# Changing a minibinder against the head tail connector

Our target is the head tail connector.

Target sequence: MATEIQIAACKAYMRVDGDEDDELIGQLCDAAAGYLSAAGAERGKDGSARAAQYDLALWALTLHYYDHRDAVGTEAPLPLGVRPIITQLKLTRPTQT

Starting minibinder: SPLTDESLIRRFERAERILAAMPNAPEELVMLVRATKAGFIESVREQGGFSREQLEENSKSIAELEAGVAAAQ

Predicted structure:
Amino acid sequence: MATEIQIAACKAYMRVDGDEDDELIGQLCDAAAGYLSAAGAERGKDGSARAAQYDLALWALTLHYYDHRDAVGTEAPLPLGVRPIITQLKLTRPTQT
Amino acid sequence: SPLTDESLIRRFERAERILAAMPNAPEELVMLVRATKAGFIESVREQGGFSREQLEENSKSIAELEAGVAAAQ
């Protein structure tokens, strides 16, 4: 379940004003997180370059879903830049301790 | 040139230079290139570099970013 902090971050990236779509954006953010998890992309520690990379992929995918509702959860082409991030996160492991 | 951690970093740096020269570079693309470069460098530092197989996969992914940068020109 996306938090209010996560929804606010998505809205800032997406440049969405107002609260009318907050529940929808939360659901799309959850779908984006699920996609990344299934692809093997783990976020890592807060403040790391890995976490920043993950968050950008999450927000970009959430925006893609917001603009293209039929793309949610599909294997359809990803937004530019998201697949390179998934590849790097999938190939590496977060710092363990 | 050989496929190394450094050669891939140079490709990220080139992409950044191209974007920096654009007066209206797409902000999202700039953010993606910078974040991906930073994550790559962090991973090299933490694991002592990538295997040849991992470098090949990263090279394909970087080529997609490079194509996106070229399309934005």

The structures and binding effects we discuss are all computed, and none has been tested by experiment.

## E64Q

We begin with E64Q, and predicted affinity falls. Binder Glu64, on helix 3, only grazes the target's Leu80, Arg83 and Pro84. Glutamine keeps the shape but drops the charge, and the mutant cannot be placed reliably. Such faint contacts leave the cause open, and the starting design remains the current lead.

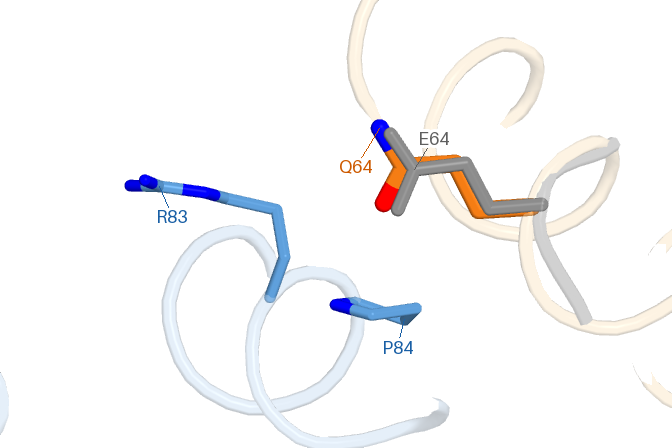
E64Q near target Arg83 and Pro84, with the old side chain gray, the new one orange and target residues blue. In every panel, a dashed line is a polar contact in that particular model; the description keeps to bonds found in a majority of the models.

## F40Y

F40Y lowers predicted affinity. On binder helix 2, Phe40 rests against target Gln88, with a backbone hydrogen bond as well. The tyrosine mutant has no dependable pose, so we can only suspect that its hydroxyl fits poorly.

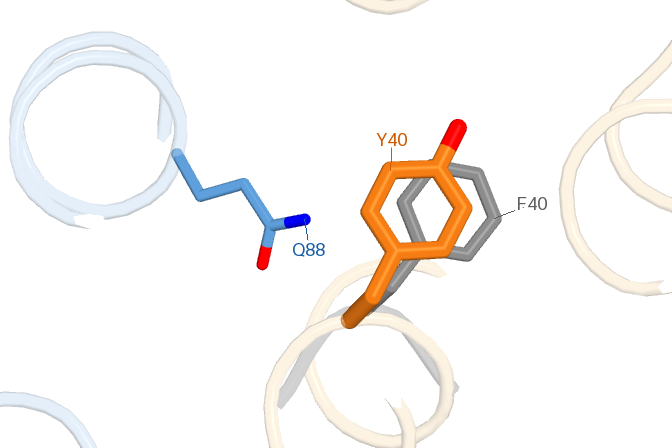
F40Y beside target Gln88, overlaid on the earlier design's pose.

## E64Y

With E64Y, predicted affinity drops sharply. A bulky ring replaces the glutamate that skims target Leu80, Arg83 and Pro84. Crowding is conceivable, but the binding arrangement is too uncertain to show it.

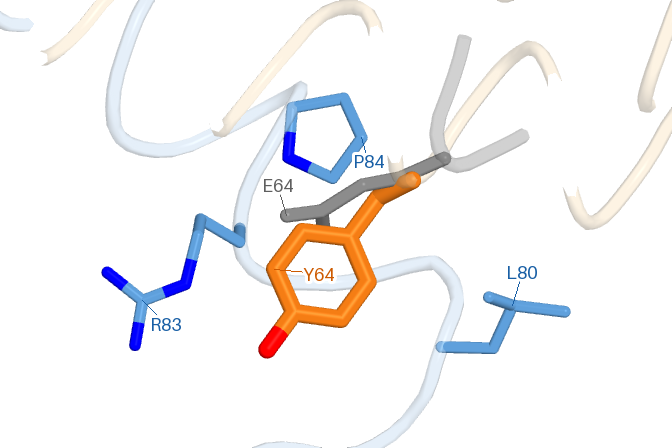
E64Y with target Leu80, Arg83 and Pro84.

## T36L

T36L raises predicted affinity. Binder Thr36, in the middle of helix 2, hardly reaches target Gln53, Ile85 and Gln88. Leucine settles against Pro84, Ile85 and Gln88, and a backbone hydrogen bond to Gln88 appears. Binder Leu32 picks up target Leu80, while binder Leu29 and Leu65 lose their packing. A longer, nonpolar side chain seems to fill this hydrophobic patch better. This becomes the current lead.

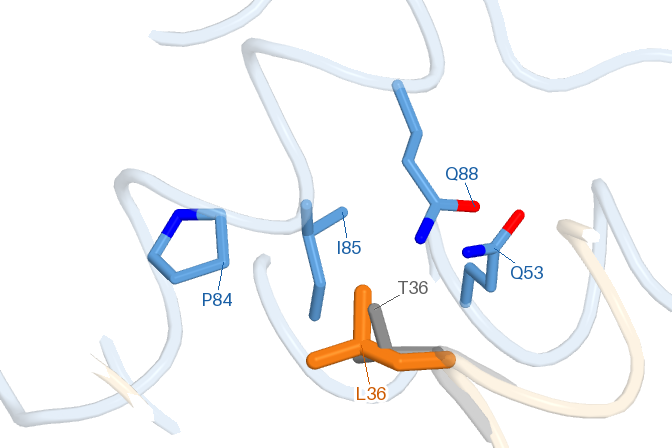
T36L among target Gln53, Pro84, Ile85 and Gln88.

## E28F

Predicted affinity decreases with E28F. In the current lead, Glu28 on helix 2 lies against target Tyr13 and forms a salt bridge with Arg15. Phenylalanine gives up both for target Leu56, and binder Met31, Leu32 and Ala35 lose contacts too. The new hydrophobic contact apparently cannot repay those losses.

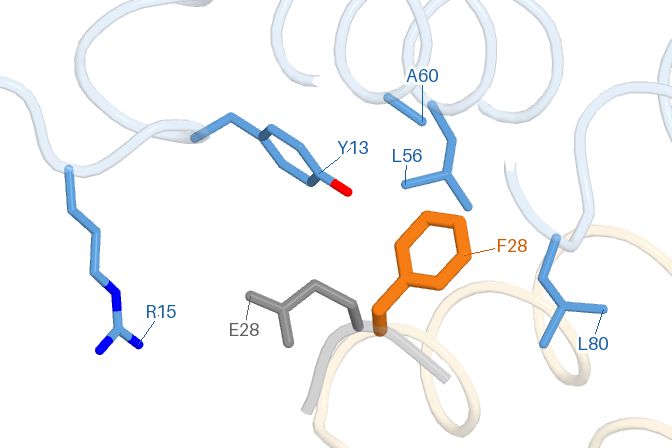
E28F with target Tyr13, Arg15, Leu56, Ala60 and Leu80.

## F12Y

For F12Y, predicted affinity falls. Phe12, on binder helix 1, just brushes target Gln88, and the added hydroxyl makes a hydrogen bond to it. Meanwhile, target Leu80 switches partners from binder Leu32 to Leu29. These contacts don't readily explain the decline, but notice that an extra hydrogen bond guarantees nothing.

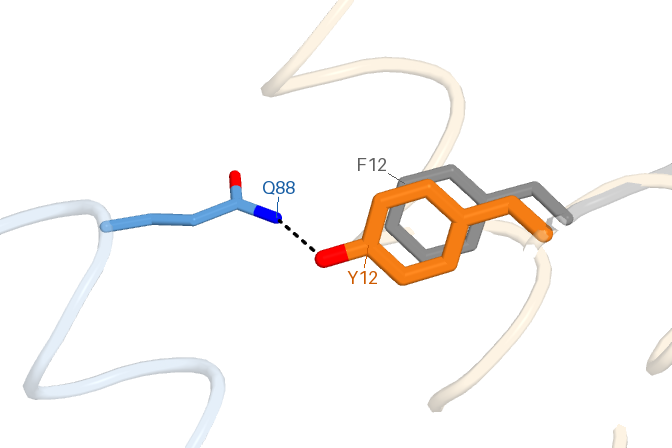
F12Y next to target Gln88.

## E57D

E57D brings a large fall in predicted affinity. Binder Glu57, on helix 3, leans on target Leu91. Aspartate keeps the charge but is one carbon shorter, and we get no trustworthy pose. It may offer leucine less nonpolar surface, and it generally suits helices less well.

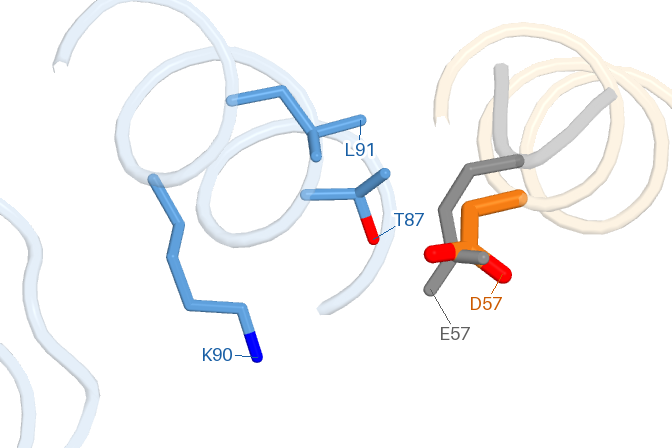
E57D near target Thr87, Lys90 and Leu91.

## L36S + E42Y + E46Y + S61F

Together, L36S + E42Y + E46Y + S61F cut predicted affinity steeply. The binder gives up Leu36, which covers the target's Pro84 and Ile85, and Glu42, which hydrogen-bonds to the backbone of target Ala49 and Arg50. Rings also replace binder Glu46, barely within reach of target Thr95, and Ser61, against target Pro84 and Thr87. The complex is unresolved, and we cannot single out a cause.

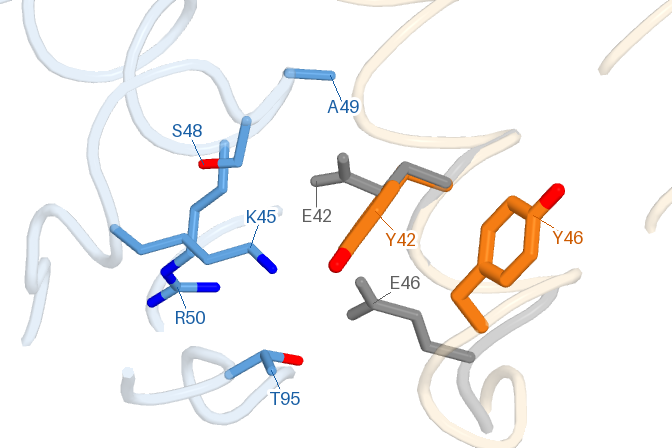
E42Y and E46Y overlaid on the earlier design's pose, with target Lys45, Ser48, Ala49, Arg50 and Thr95.

## F40I

F40I decreases predicted affinity. Isoleucine keeps only a glancing contact with target Gln88, without the packing and backbone hydrogen bond seen with Phe40, and binder Leu32 loses target Leu80. Since tyrosine also fares worse, this site appears to prefer a flat ring with no polar tip.

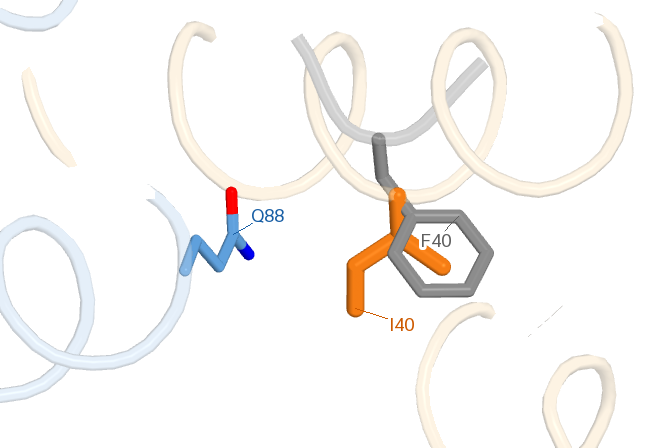
F40I beside target Gln88.

## F12A + L36S + E42Q + Q47N

Predicted affinity goes down with F12A + L36S + E42Q + Q47N. Binder Ala12 has no stable target contact, Ser36 merely skims target Pro84 and Ile85, and Gln42 loses the hydrogen bonds to the target backbone. Binder Asn47 stays as marginal to target Thr92 as glutamine is. Neighboring contacts shuffle too. The losses at 36 and 42 are plausible causes, though neither is isolated.

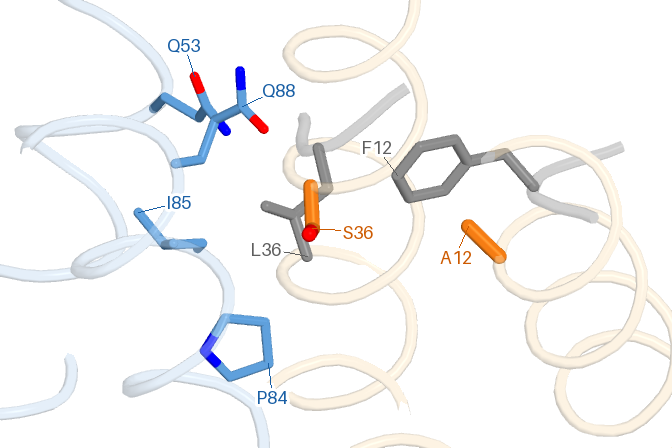
L36S and F12A with target Gln53, Pro84, Ile85 and Gln88.

## L32F

With L32F, predicted affinity rises substantially. Leu32, on binder helix 2, sits among target Leu56, Leu80, Gly81 and Ile85. Phenylalanine lets go of Leu80, keeps the others and reaches Ala60 and Val82. The larger ring probably fills this nonpolar pocket more completely. We carry it forward as the current lead, alongside Leu36.

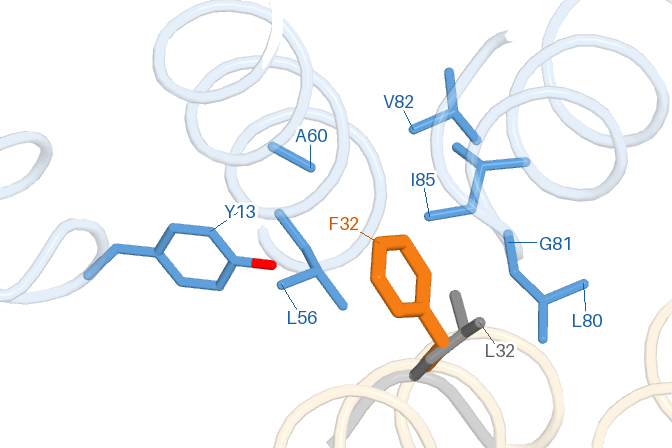
L32F among target Tyr13, Leu56, Ala60, Leu80, Gly81, Val82 and Ile85.

## F32A

Now F32A, and predicted affinity falls. Where the ring spans the pocket, alanine's methyl group scarcely meets target Leu56 and Gly81. Binder Glu28 also loses its contact with target Tyr13. The likely cost is a pocket left largely empty.

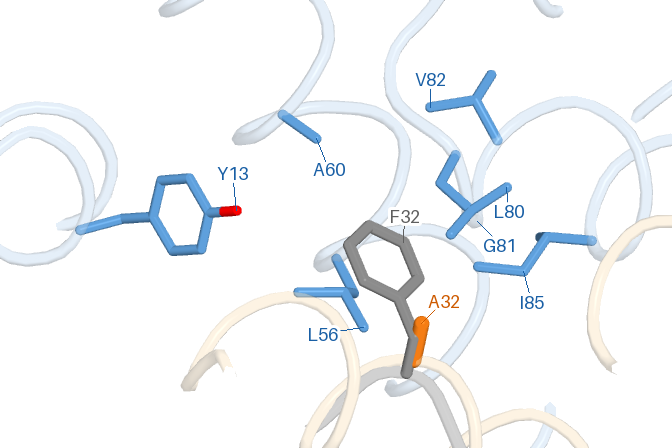
F32A among target Tyr13, Leu56, Ala60, Leu80, Gly81, Val82 and Ile85.

## G39L + F40N + E42Q + E57S

G39L + F40N + E42Q + E57S sends predicted affinity far down. Leucine adds bulk where binder Gly39 passes lightly by target Ala49, Gln53 and Gln88. The other changes replace the binder's ring at Gln88, its carboxylate at the backbone of Ala49 and Arg50, and its long side chain at Leu91. With no reliable placement, we cannot separate these effects.

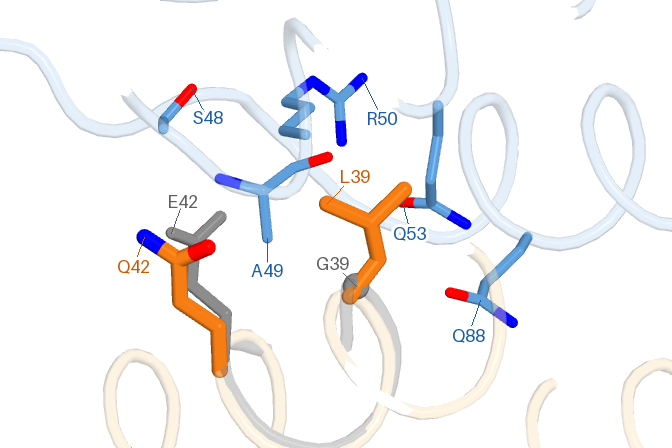
E42Q and G39L overlaid on the earlier design's pose, with target Ser48, Ala49, Arg50, Gln53 and Gln88.

## F12Y + F32V + S43H + N58L

Predicted affinity increases with F12Y + F32V + S43H + N58L. Binder Tyr12 hydrogen-bonds to target Gln88. Val32 retains target Leu56, Gly81 and Ile85 but no longer reaches Ala60 or Val82. On binder helix 2, His43 turns a faint contact with target Thr92 into real packing, and on helix 3, Leu58 does the same with Gln88 and Leu91. Target Pro84 trades binder Ser61 for Glu64, and binder Phe40 loses its backbone hydrogen bond.

Fuller coverage at 43 and 58 may outweigh the smaller residue at 32, but no change earns individual credit. Remember that F12Y alone lowers predicted affinity in an earlier lead. All four changes enter the current lead.

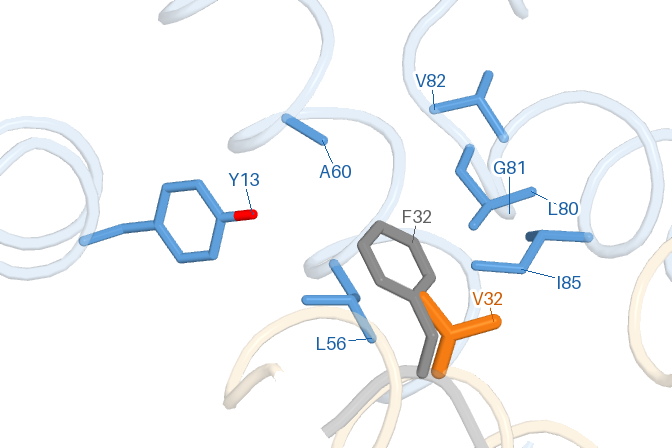
F32V among target Tyr13, Leu56, Ala60, Leu80, Gly81, Val82 and Ile85.

## E57L

E57L leaves predicted affinity about the same. Binder Glu57 now lies against target Thr87 and Leu91, and leucine keeps only Leu91. Set beside the aspartate result, this suggests that nonpolar reach or helix preference matters more than charge. The current lead keeps glutamate.

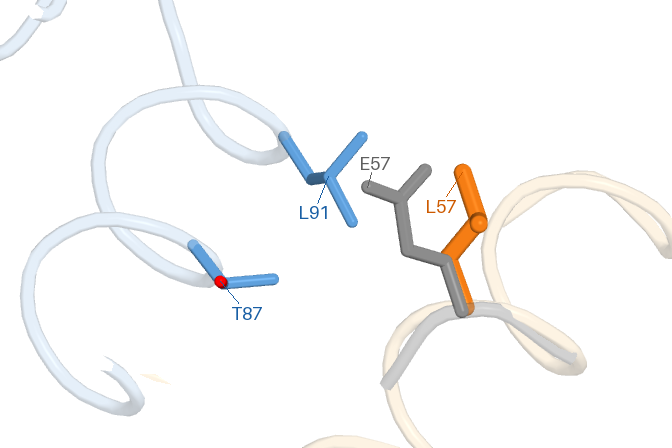
E57L with target Thr87 and Leu91.

## F50S

Predicted affinity hardly moves with F50S. Phe50, in a binder loop, rests on target Thr92, whereas serine makes no lasting contact. Binder Gln47 gains a hydrogen bond to the backbone of Thr92, which may compensate. The ring looks dispensable, though the current lead retains it.

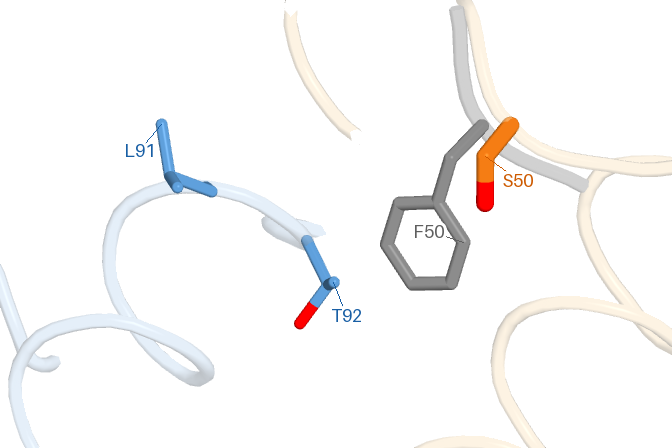
F50S near target Leu91 and Thr92.

## L29E

With L29E, predicted affinity holds roughly steady. On binder helix 2, glutamate lies against target Leu80 as leucine does, presumably through its carbon chain. Binder Leu65 gains Leu80, while Met31, Val32 and Glu64 lose some packing. The position seems tolerant, and Leu29 stays.

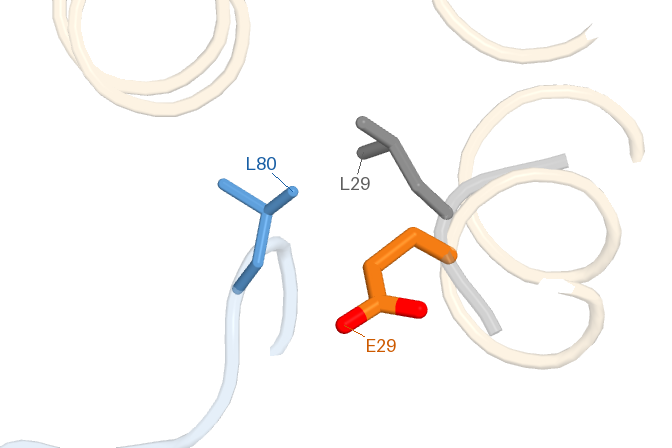
L29E beside target Leu80.

## E64A

For E64A, predicted affinity is essentially unchanged. In the current lead, Glu64 contacts target Pro84 and forms a salt bridge with Arg83, and alanine keeps neither interaction. So that bridge appears to add little. The glutamine and tyrosine mutants, made on the starting design, cannot simply be explained by an essential charge. We keep Glu64.

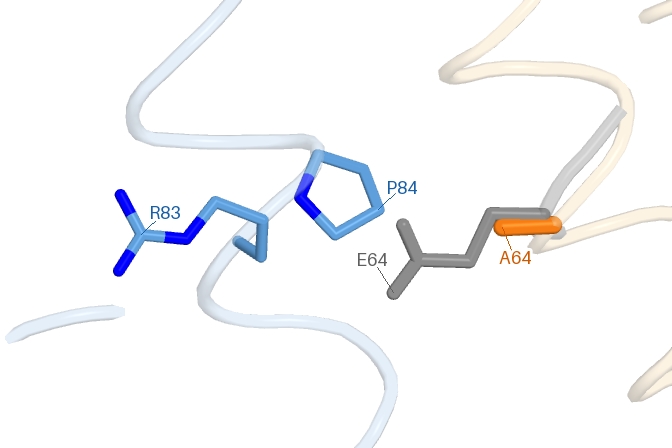
E64A near target Arg83 and Pro84.

## M31R + E57A + L58N + S61G

M31R + E57A + L58N + S61G greatly reduces predicted affinity. Arg31, on binder helix 2, keeps methionine's contacts with target Tyr13 and Leu56 but brings a charge to them. On helix 3, Ala57 keeps target Leu91, yet both it and Gly61 lose Thr87. Binder Asn58 exchanges packing against target Gln88 and Leu91 for a hydrogen bond to Gln88. Elsewhere, backbone hydrogen bonds appear, while binder Phe40's packing and Glu64's salt bridge disappear. Thinner packing, the new charge and a helix-loosening glycine could all contribute.

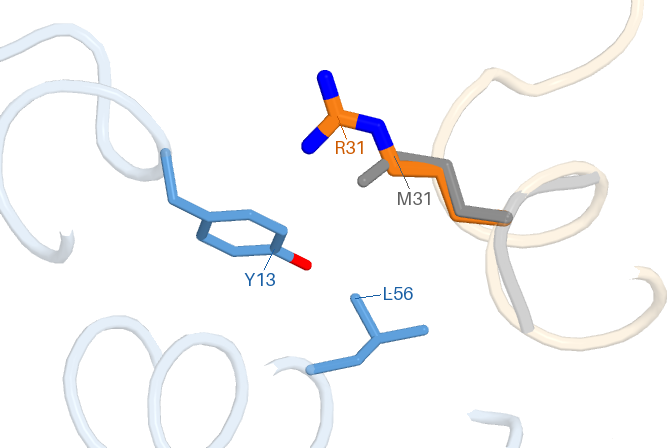
M31R with target Tyr13 and Leu56.

## The resulting design

The best design overall carries F12Y + L32V + T36L + S43H + N58L. Its modeled interface is confident, and its predicted affinity is far above that of the start.

Final sequence: SPLTDESLIRRYERAERILAAMPNAPEELVMVVRALKAGFIEHVREQGGFSREQLEELSKSIAELEAGVAAAQ

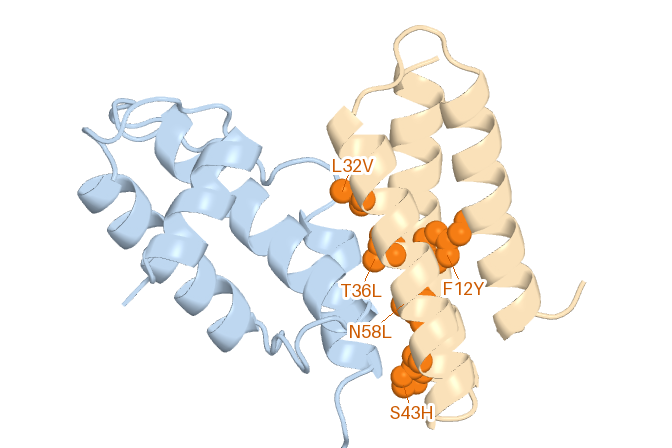
The whole final complex, with the target pale blue, the binder pale orange and side chains that differ from the start as orange spheres.

## What this target wants

The predictions favor a nonpolar core on binder helix 2. Position 36 does well with leucine against target Pro84, Ile85 and Gln88. Position 32 needs hydrophobic bulk near target Leu56, Gly81 and Ile85: phenylalanine gives the clearest individual gain, and valine serves in combination. Position 40 prefers phenylalanine against target Gln88.

Around that core, the favored design places binder His43 on target Thr92, Leu58 on Gln88 and Leu91, and Tyr12 at Gln88, though these succeed only as a group. It also keeps binder Met31 against target Tyr13 and Leu56, Glu27 paired with Arg15, and Glu42 at the backbone of Ala49 and Arg50, none of them tested alone. At binder position 57, either glutamate or leucine suits target Leu91, while positions 29 and 50 allow some freedom.

The predictions argue against alanine at binder position 32, phenylalanine at 28, tyrosine or isoleucine at 40, and aspartate at 57. Position 64 tolerates alanine in the final design, but glutamine and tyrosine warrant caution. Above all, they favor filling the target's nonpolar surfaces over simply adding hydrogen bonds.